# Refining a minibinder against a Mesorhizobium soli aminotransferase

A phenylalanine in a loop, flanked by valines, was the most distinctive residue of this site, lending an aromatic ring to a surface bordered by arginine-bearing helices. The target was an aminotransferase class I/class II large domain-containing protein from Mesorhizobium soli, possibly represented by just one domain. All structures and effects described here were computed, and none was confirmed by experiment.

Target sequence: MLGQRVATLALQQEKRAYIVARNRALLARNVERLSAWIEAHTPMFHWIAPQAGAMAFLRYNLPIPSEELSRRLRETQSVFVVAGSWFGLDGHLRLGIGGDPDHFAEALRRIELFLAQEFSERA

Starting binder, 83 residues: SKKRREALEEAEEYLPDLKNIAIEKMKKNGEKDPTPTQGYPPAEPFWDEKTGKVYVKIYLTPPYPPPPKYEIEEFEDILEYLQ

Predicted complex (target, then binder):
């Protein structure tokens, strides 16, 4: 009885360690993709702080308040980012980066589409 | 507290799995486009001071347009499900 319980707990811990390690690798992929994306869009976006948990904070140079930018992204591209004004820091966005890398890549692609449609059409 | 912070940090290690659970529940709830884009919080871990445990708010619908539908589950129950 006790030996079976110890073996069961060890197996549970091993499965949890596997899941956590896999998810950390997924996060690392998202961090890498975001870094490259920001570099490709310099100086429009800047990564403000080291990644903490599954969140990234970006400062942007677009002439639009963060509440409006967030609202337009949500309404036109189904991309939800958190407006910096919610943290008292307008001109910034907060992105969730702890999810599926394919979903994150798609979110970045949709942000690019938004920028092309909303800010380059006036050139 | 240290216990609160550590418990939330552990839950955040499972965010990809929590999001996948939310996507599946959205599909069962009849959502036609259930794949959340990044920045979309379909599952949100939180600490409950009354119980000293972590719970997860799992959205059954996208949060926009309001009001969203959601469920709350204890994080430890989700961990048992994932195993």
């Amino acid at each position: 009885m006790l030996g079976q319980r110890v073996a069961t707990l060890a197996l549970q811990q091993e499965k949890r360690a596997y899941i956590v390690a896999r998810n950390r690798a997924l996060l690392a992929r998202n961090v890498e993709r975001l870094s490259a994306w920001i570099e490709a869009h310099t100086p429009m976006f800047h990564w403000i702080a080291p990644q903490a948990g599954a969140m990234a904070f970006l400062r942007y140079n677009l002439p639009i308040p963060s509440e409006e930018l967030s609202r337009r992204l949500r309404e036109t591209q189904s991309v939800f980012v958190v407006a910096g004004s919610w943290f008292g820091l307008d001109g910034h966005l907060r992105l969730g980066i702890g999810g599926d890398p394919d979903h994150f890549a798609e979110a970045l692609r949709r942000i690019e589409l938004f920028l092309a449609q909303e800010f380059s059409e006036r050139a | 507290s240290k216990k609160r912070r550590e418990a939330l940090e552990e839950a955040e290690e499972y965010l990809p799995d929590l999001k996948n659970i939310a996507i599946e529940k959205m599909k069962k709830n009849g959502e036609k486009d259930p794949t959340p884009t990044q920045g979309y919080p379909p599952a949100e871990p939180f600490w409950d001071e009354k119980t000293g445990k972590v719970y997860v708010k799992i959205y059954l619908t996208p949060p926009y347009p309001p009001p969203p539908k959601y469920e709350i589950e204890e994080f430890e129950d989700i961990l048992e499900y994932l195993q």

In the starting model, the binder's first helix lay against the target helix bearing I19, V20, R22, N23 and R24. A binder loop ran alongside that phenylalanine, target F80, and the second binder helix reached target K15 and R16. Every mutation below was made in the binder, on the best design so far.

## 1. T35S

T35S was evaluated for its effect on binding, and the prediction was neutral. Binder T35, in a loop, only grazed target H103, and serine made an equally faint contact with target S78. The missing methyl group apparently mattered little at the edge of the interface. The starting design was kept.

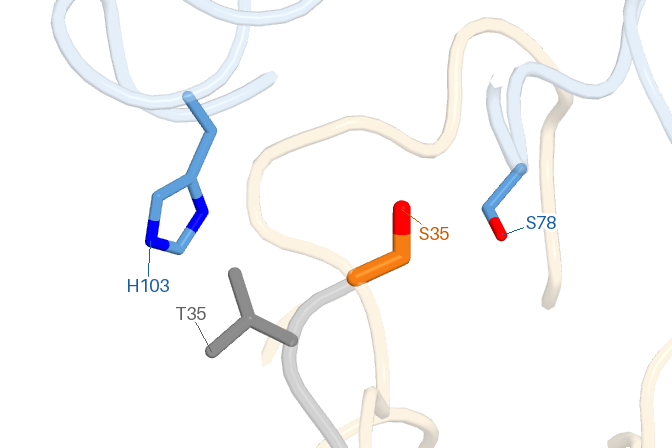
T35S near target S78 and H103, with the old side chain in gray, the new one in orange and target residues in blue. The close-ups each come from a single predicted structure, whose polar contacts are dashed; the text follows the consensus of the predictions, so the two can differ.

## 2. E13A+K19N

Given E13A+K19N, the candidate was expected to fall short of the best design so far. In the first helix, alanine preserved E13's contact with target V20 and its backbone hydrogen bond to N23, but gave up the salt bridge to R24. Binder position 19 stayed marginal, brushing target G98 and no longer G99. Binder P36 gained contacts with target A107 and R110. The lost charge pair was a plausible cost, though neither mutation was tested alone, and both were dropped.

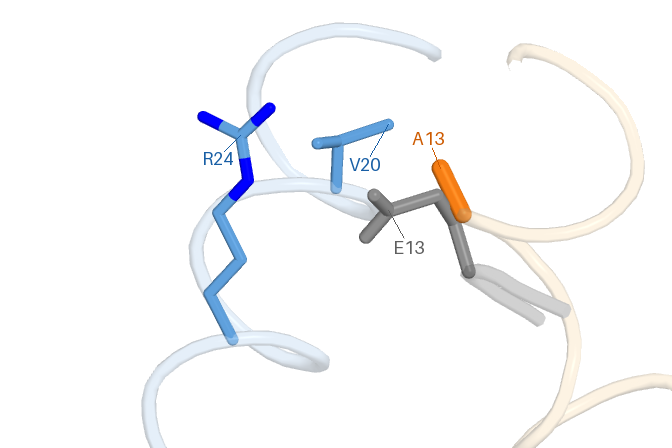
E13A with target V20 and R24.

## 3. P16A+Y40P

P16A+Y40P ranked far below the best design so far in predicted binding, and the complex could not be modelled reliably. Binder P16, in the first helix, had rested against target N23 and G98. Loop residue Y40 had met target F80 through both packing and a backbone hydrogen bond. Proline has neither an aromatic ring nor a backbone NH, while alanine offers less surface than proline, so either mutation could have been responsible. Neither was kept.

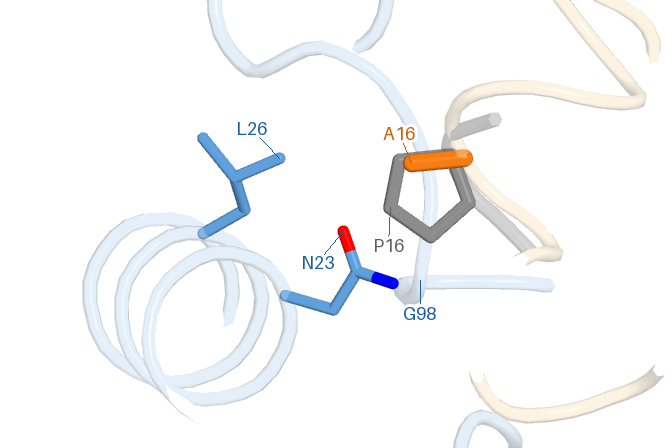
P16A with target N23, L26 and G98.

## 4. D17E+L82R

With D17E+L82R in place, the binder was predicted to do far worse than the best design so far, and its position on the target became uncertain. D17, in the first helix, had formed a salt bridge with target R22 and a hydrogen bond with N23. Glutamate keeps the charge but carries it farther out, possibly spoiling that geometry. In the second helix, L82 had only skimmed target I19, but arginine added positive charge near an already basic helix. The pair was discarded with the cause unresolved.

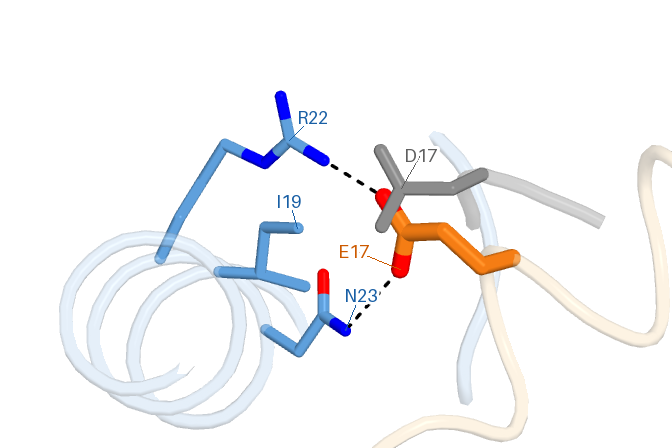
D17E with target I19, R22 and N23.

## 5. Y14V+D17E

Y14V+D17E received a strongly unfavorable prediction, again without a dependable binding arrangement. Binder Y14, in the first helix, had covered the hydrophobic target residues I19 and V20, which a short valine might struggle to reach. D17E had now appeared in both this candidate and the previous one, casting suspicion on the longer acid without isolating it. The starting design remained the best so far.

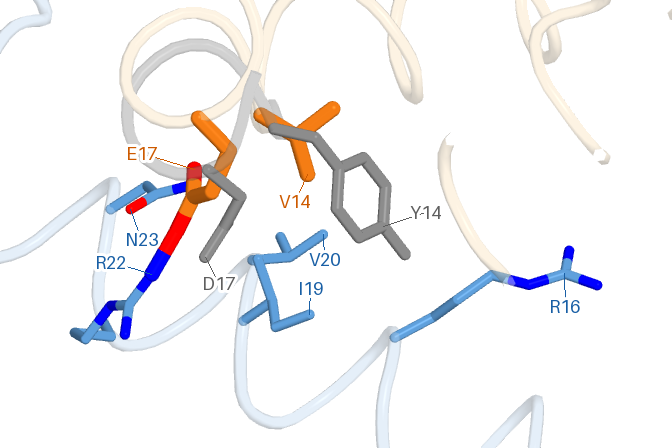
Y14V+D17E with target R16, I19, V20, R22 and N23.

## 6. E12A

Given E12A, the candidate was expected to roughly equal the best design so far. Binder E12, in the first helix, had only brushed target G53, and alanine made no lasting contact. Elsewhere, binder P36 gained packing with target A107 and Q38 a backbone hydrogen bond with F80, while Y64 lost target R74. This glutamate seemed dispensable, but removing it offered no clear advantage, so it stayed.

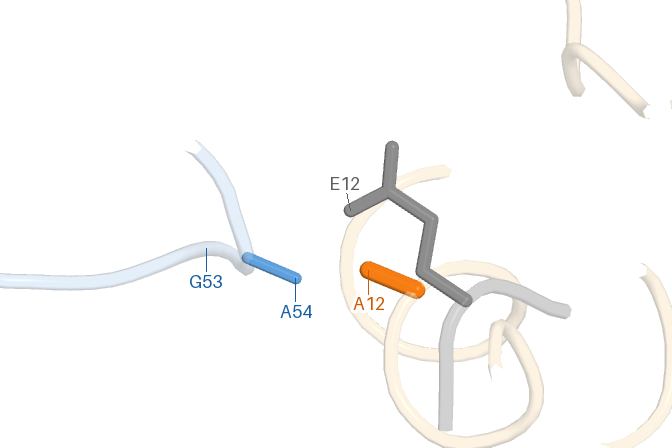
E12A with target G53 and A54.

## 7. Y64H

Y64H about matched the best design so far in computed binding. Binder Y64, in a loop, leaned on target R74. Histidine maintained that contact and also reached F80, while binder G39 lost its backbone hydrogen bond with F80. Either flat ring could apparently lie against the arginine, and the other changes may have cancelled out. Tyrosine was retained.

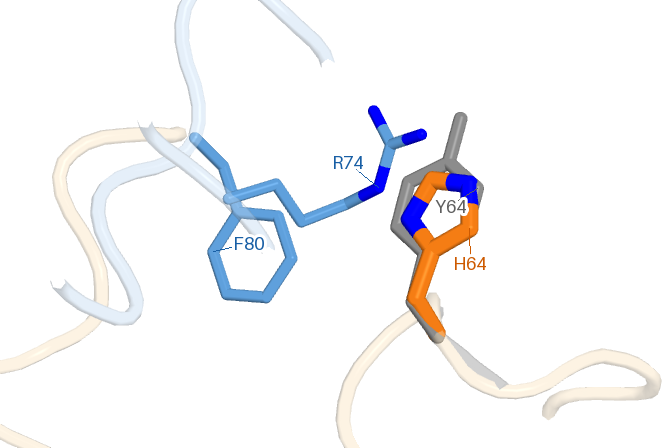
Y64H with target R74 and F80.

## 8. K19W+T35G

With K19W+T35G in place, the binder was predicted to outbind the best design so far by a wide margin. Binder K19 had merely skirted target G98 and G99, whereas tryptophan settled against M55, G96 and G98. Glycines leave their backbone accessible, and a broad indole ring can cover such a surface while meeting a neighboring methionine.

Binder G35 only lightly touched target S78 and F80, though it may have freed the loop to adjust. Binder L15 gained contact with target G53, and P36 with E106 and A107. The contacts suggested a larger role for tryptophan, but the gain belonged to the pair, and both mutations were carried forward.

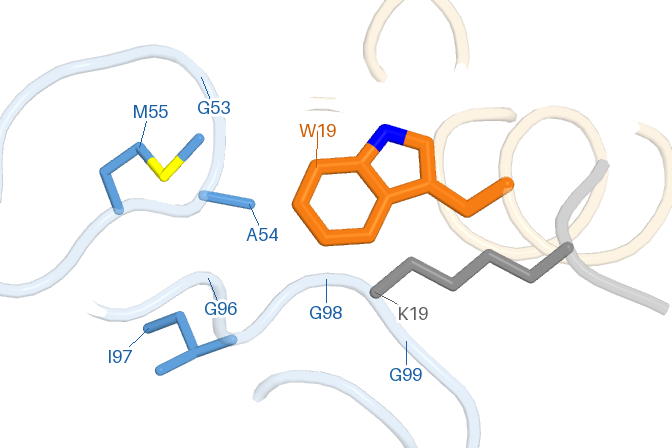
K19W with target G53, A54, M55 and G96 through G99.

## 9. P36I

P36I was evaluated on this new background, and the predicted effect was favorable. Binder P36 had sat against the target helix at H103, E106, A107 and R110. Isoleucine kept all but E106 and added backbone hydrogen bonds with target S78 and F80. Replacing proline frees a backbone NH and relaxes the chain's geometry, which probably helped the loops pair.

Binder Y40 also gained packing with F80, while T37 lost its backbone bond to F80 and L15 its contact with target G53. P36I joined the best design so far.

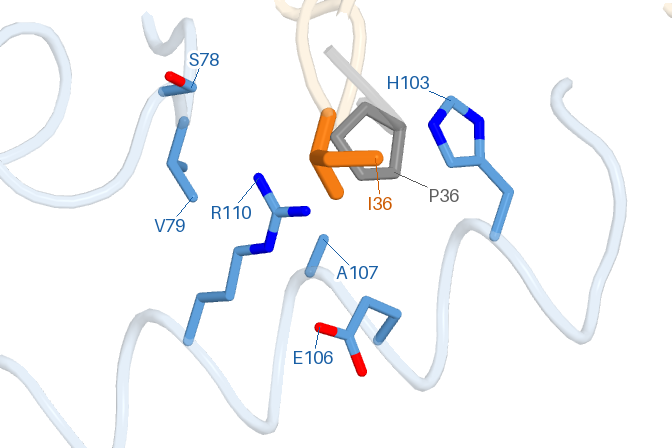
P36I with target S78, V79, H103, E106, A107 and R110.

## 10. G39W

Given G39W, the candidate was expected to bind less well than the best design so far. Binder G39 made backbone hydrogen bonds to target F80 and R94. Tryptophan kept the former and stacked up against F80, but lost the bond to R94. Binder I36 gained target E106 while losing its backbone bond with F80, and Y40 lost its packing there. The added bulk seemed to displace its neighbors, so glycine stayed.

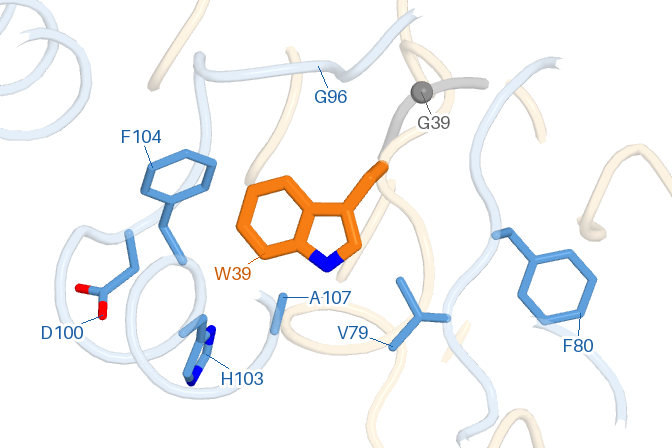
G39W with target V79, F80, G96, D100, H103, F104 and A107.

## 11. E76W

E76W trailed the best design so far in predicted binding. Binder E76, in the second helix, had only a glancing contact with target R16, and tryptophan found no consistent partner. Binder Y14, P63 and L79 lost contacts with target V20, F80 and R16, respectively, while I36 gained E106. Removing an acid near an arginine may have hurt, but the local contacts did not explain such scattered changes. The mutation was dropped.

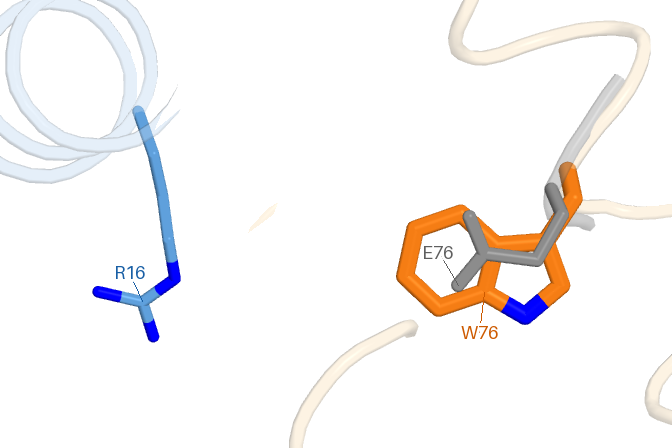
E76W with target R16.

## 12. Y14A+G39D

With Y14A+G39D in place, the binder appeared far weaker in the prediction than the best design so far, and no trustworthy docking emerged. Alanine removed the ring that had covered target I19 and V20. Aspartate put a charged side chain where glycine had brought the binder backbone close to target F80 and R94. Either could have disrupted the interface, and neither was adopted.

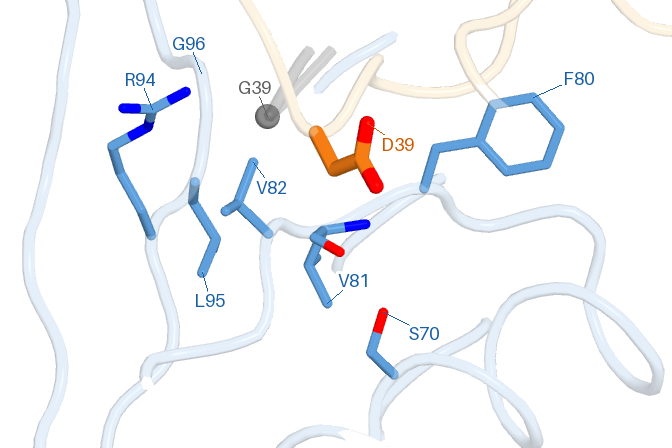
G39D with target S70, F80, V81, V82, R94, L95 and G96.

## 13. E13M+P16T

For E13M+P16T, the computed verdict was strongly unfavorable. Like alanine earlier, methionine at binder position 13 kept the contacts with target V20 and N23 but lacked the R24 salt bridge. Binder P16 had by now been nestled against target N23 and L26. Threonine held L26 and hydrogen-bonded to the G98 backbone, but lost N23. Binder W19 also lost target A54, while I36 gained E106. The new contacts evidently did not offset the combined losses, and the pair was set aside.

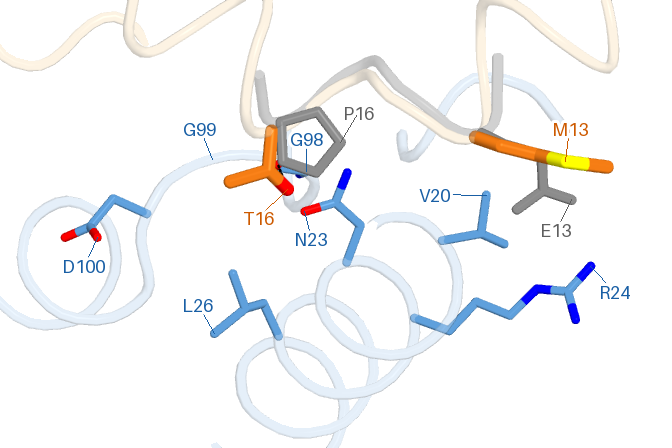
E13M+P16T with target V20, N23, R24, L26, G98, G99 and D100.

## 14. D33F+Y40W

Given D33F+Y40W, the candidate was expected to lag behind the best design so far. Binder loop residue D33 had formed a salt bridge with target R110, and phenylalanine replaced it with no persistent contact. Binder Y40 had spanned target F80, V81 and V82, whereas tryptophan retained only V82, perhaps fitting less well despite its size. Both positions lost contacts, so the cost could not be assigned to one. Neither mutation was kept.

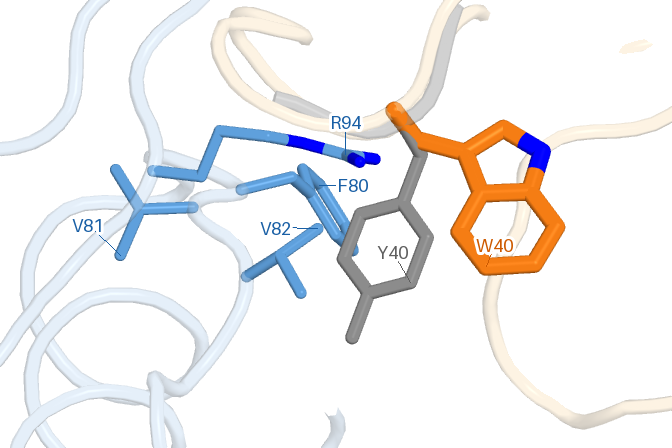
Y40W with target F80, V81, V82 and R94.

## 15. P16N

P16N fell far behind the best design so far in predicted binding, leaving no credible placement on the target. Here a lone mutation showed how sensitive binder position 16 was. Proline's compact, rigid ring probably fitted against target N23 and L26 and shaped the first helix in a way asparagine could not. This agreed with the earlier pairs containing alanine or threonine here, and proline stayed.

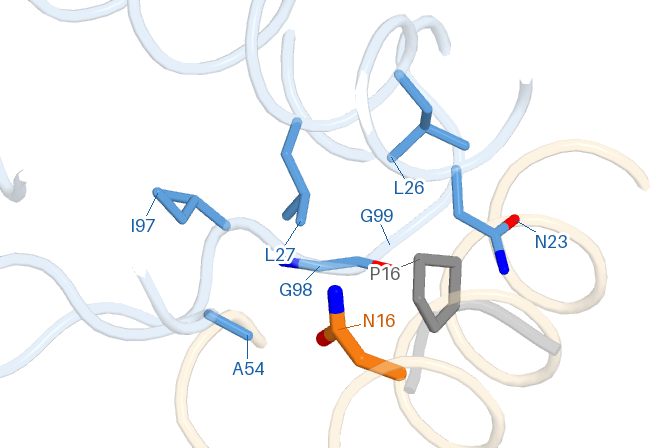
P16N laid onto the earlier design's pose, with target N23, L26, L27, A54, I97, G98 and G99.

## 16. I36F

With I36F in place, the binder appeared in the prediction to about match the best design so far. Phenylalanine kept the backbone bond to target F80 and the packing with H103, A107 and R110. It added E106 but lost the S78 bond, while binder L15 regained target G53. Both hydrophobic residues offer the backbone NH that proline lacks, which may explain their similar standing. Isoleucine was retained.

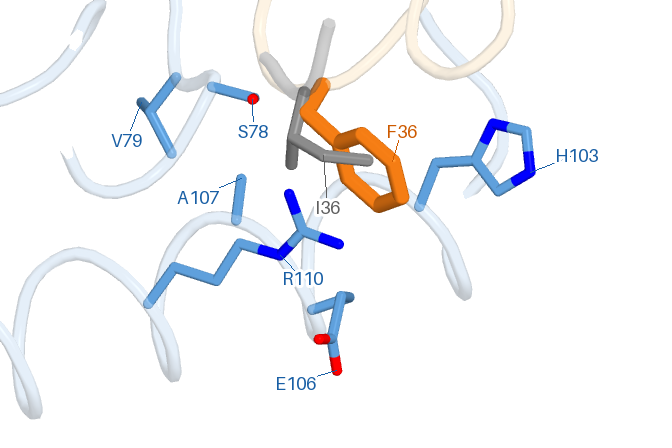
I36F with target S78, V79, H103, E106, A107 and R110.

## The resulting design

The overall best was candidate 9, carrying K19W+T35G+P36I. Its interface was modelled with confidence, and its predicted binding was far better than that of the starting design.

Final sequence: SKKRREALEEAEEYLPDLWNIAIEKMKKNGEKDPGITQGYPPAEPFWDEKTGKVYVKIYLTPPYPPPPKYEIEEFEDILEYLQ

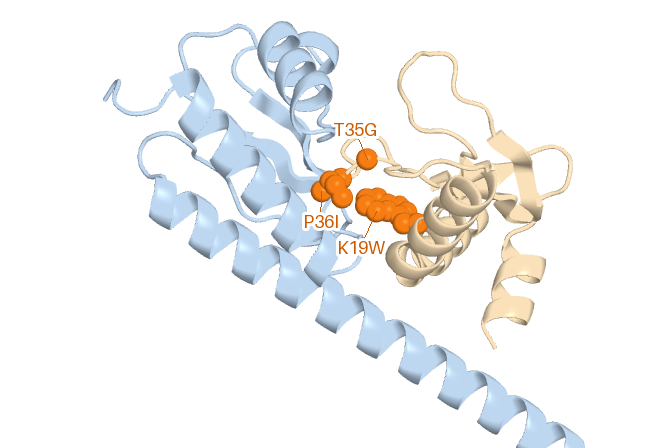
The whole final complex, with the target in pale blue, the binder in pale orange and side chains that differ from the start as orange spheres.

## What this target wanted from a binder

Along the binder's first helix, the predictions favored proline at 16 against target N23 and L26. They also favored tryptophan at 19 over target A54, M55, G96 and G98, introduced together with glycine at 35. Paired mutations gave more tentative support for keeping binder Y14 over target I19 and V20, and the acids E13 and D17 opposite R24 and R22.

In the loop beside target F80, the predictions favored isoleucine or phenylalanine over proline at binder position 36, and glycine at 39, where the backbone made the contacts. Tyrosine at 40 and aspartate at 33, facing target R110, looked worth keeping, again on paired evidence. Position 12 tolerated alanine, and 64 tolerated histidine.

The predictions argued against replacing P16, crowding G39, lengthening D17 or trading acids near target arginines for hydrophobic residues, as in E76W. A large ring accompanied a gain only where it covered new target surface and left the neighboring contacts in place.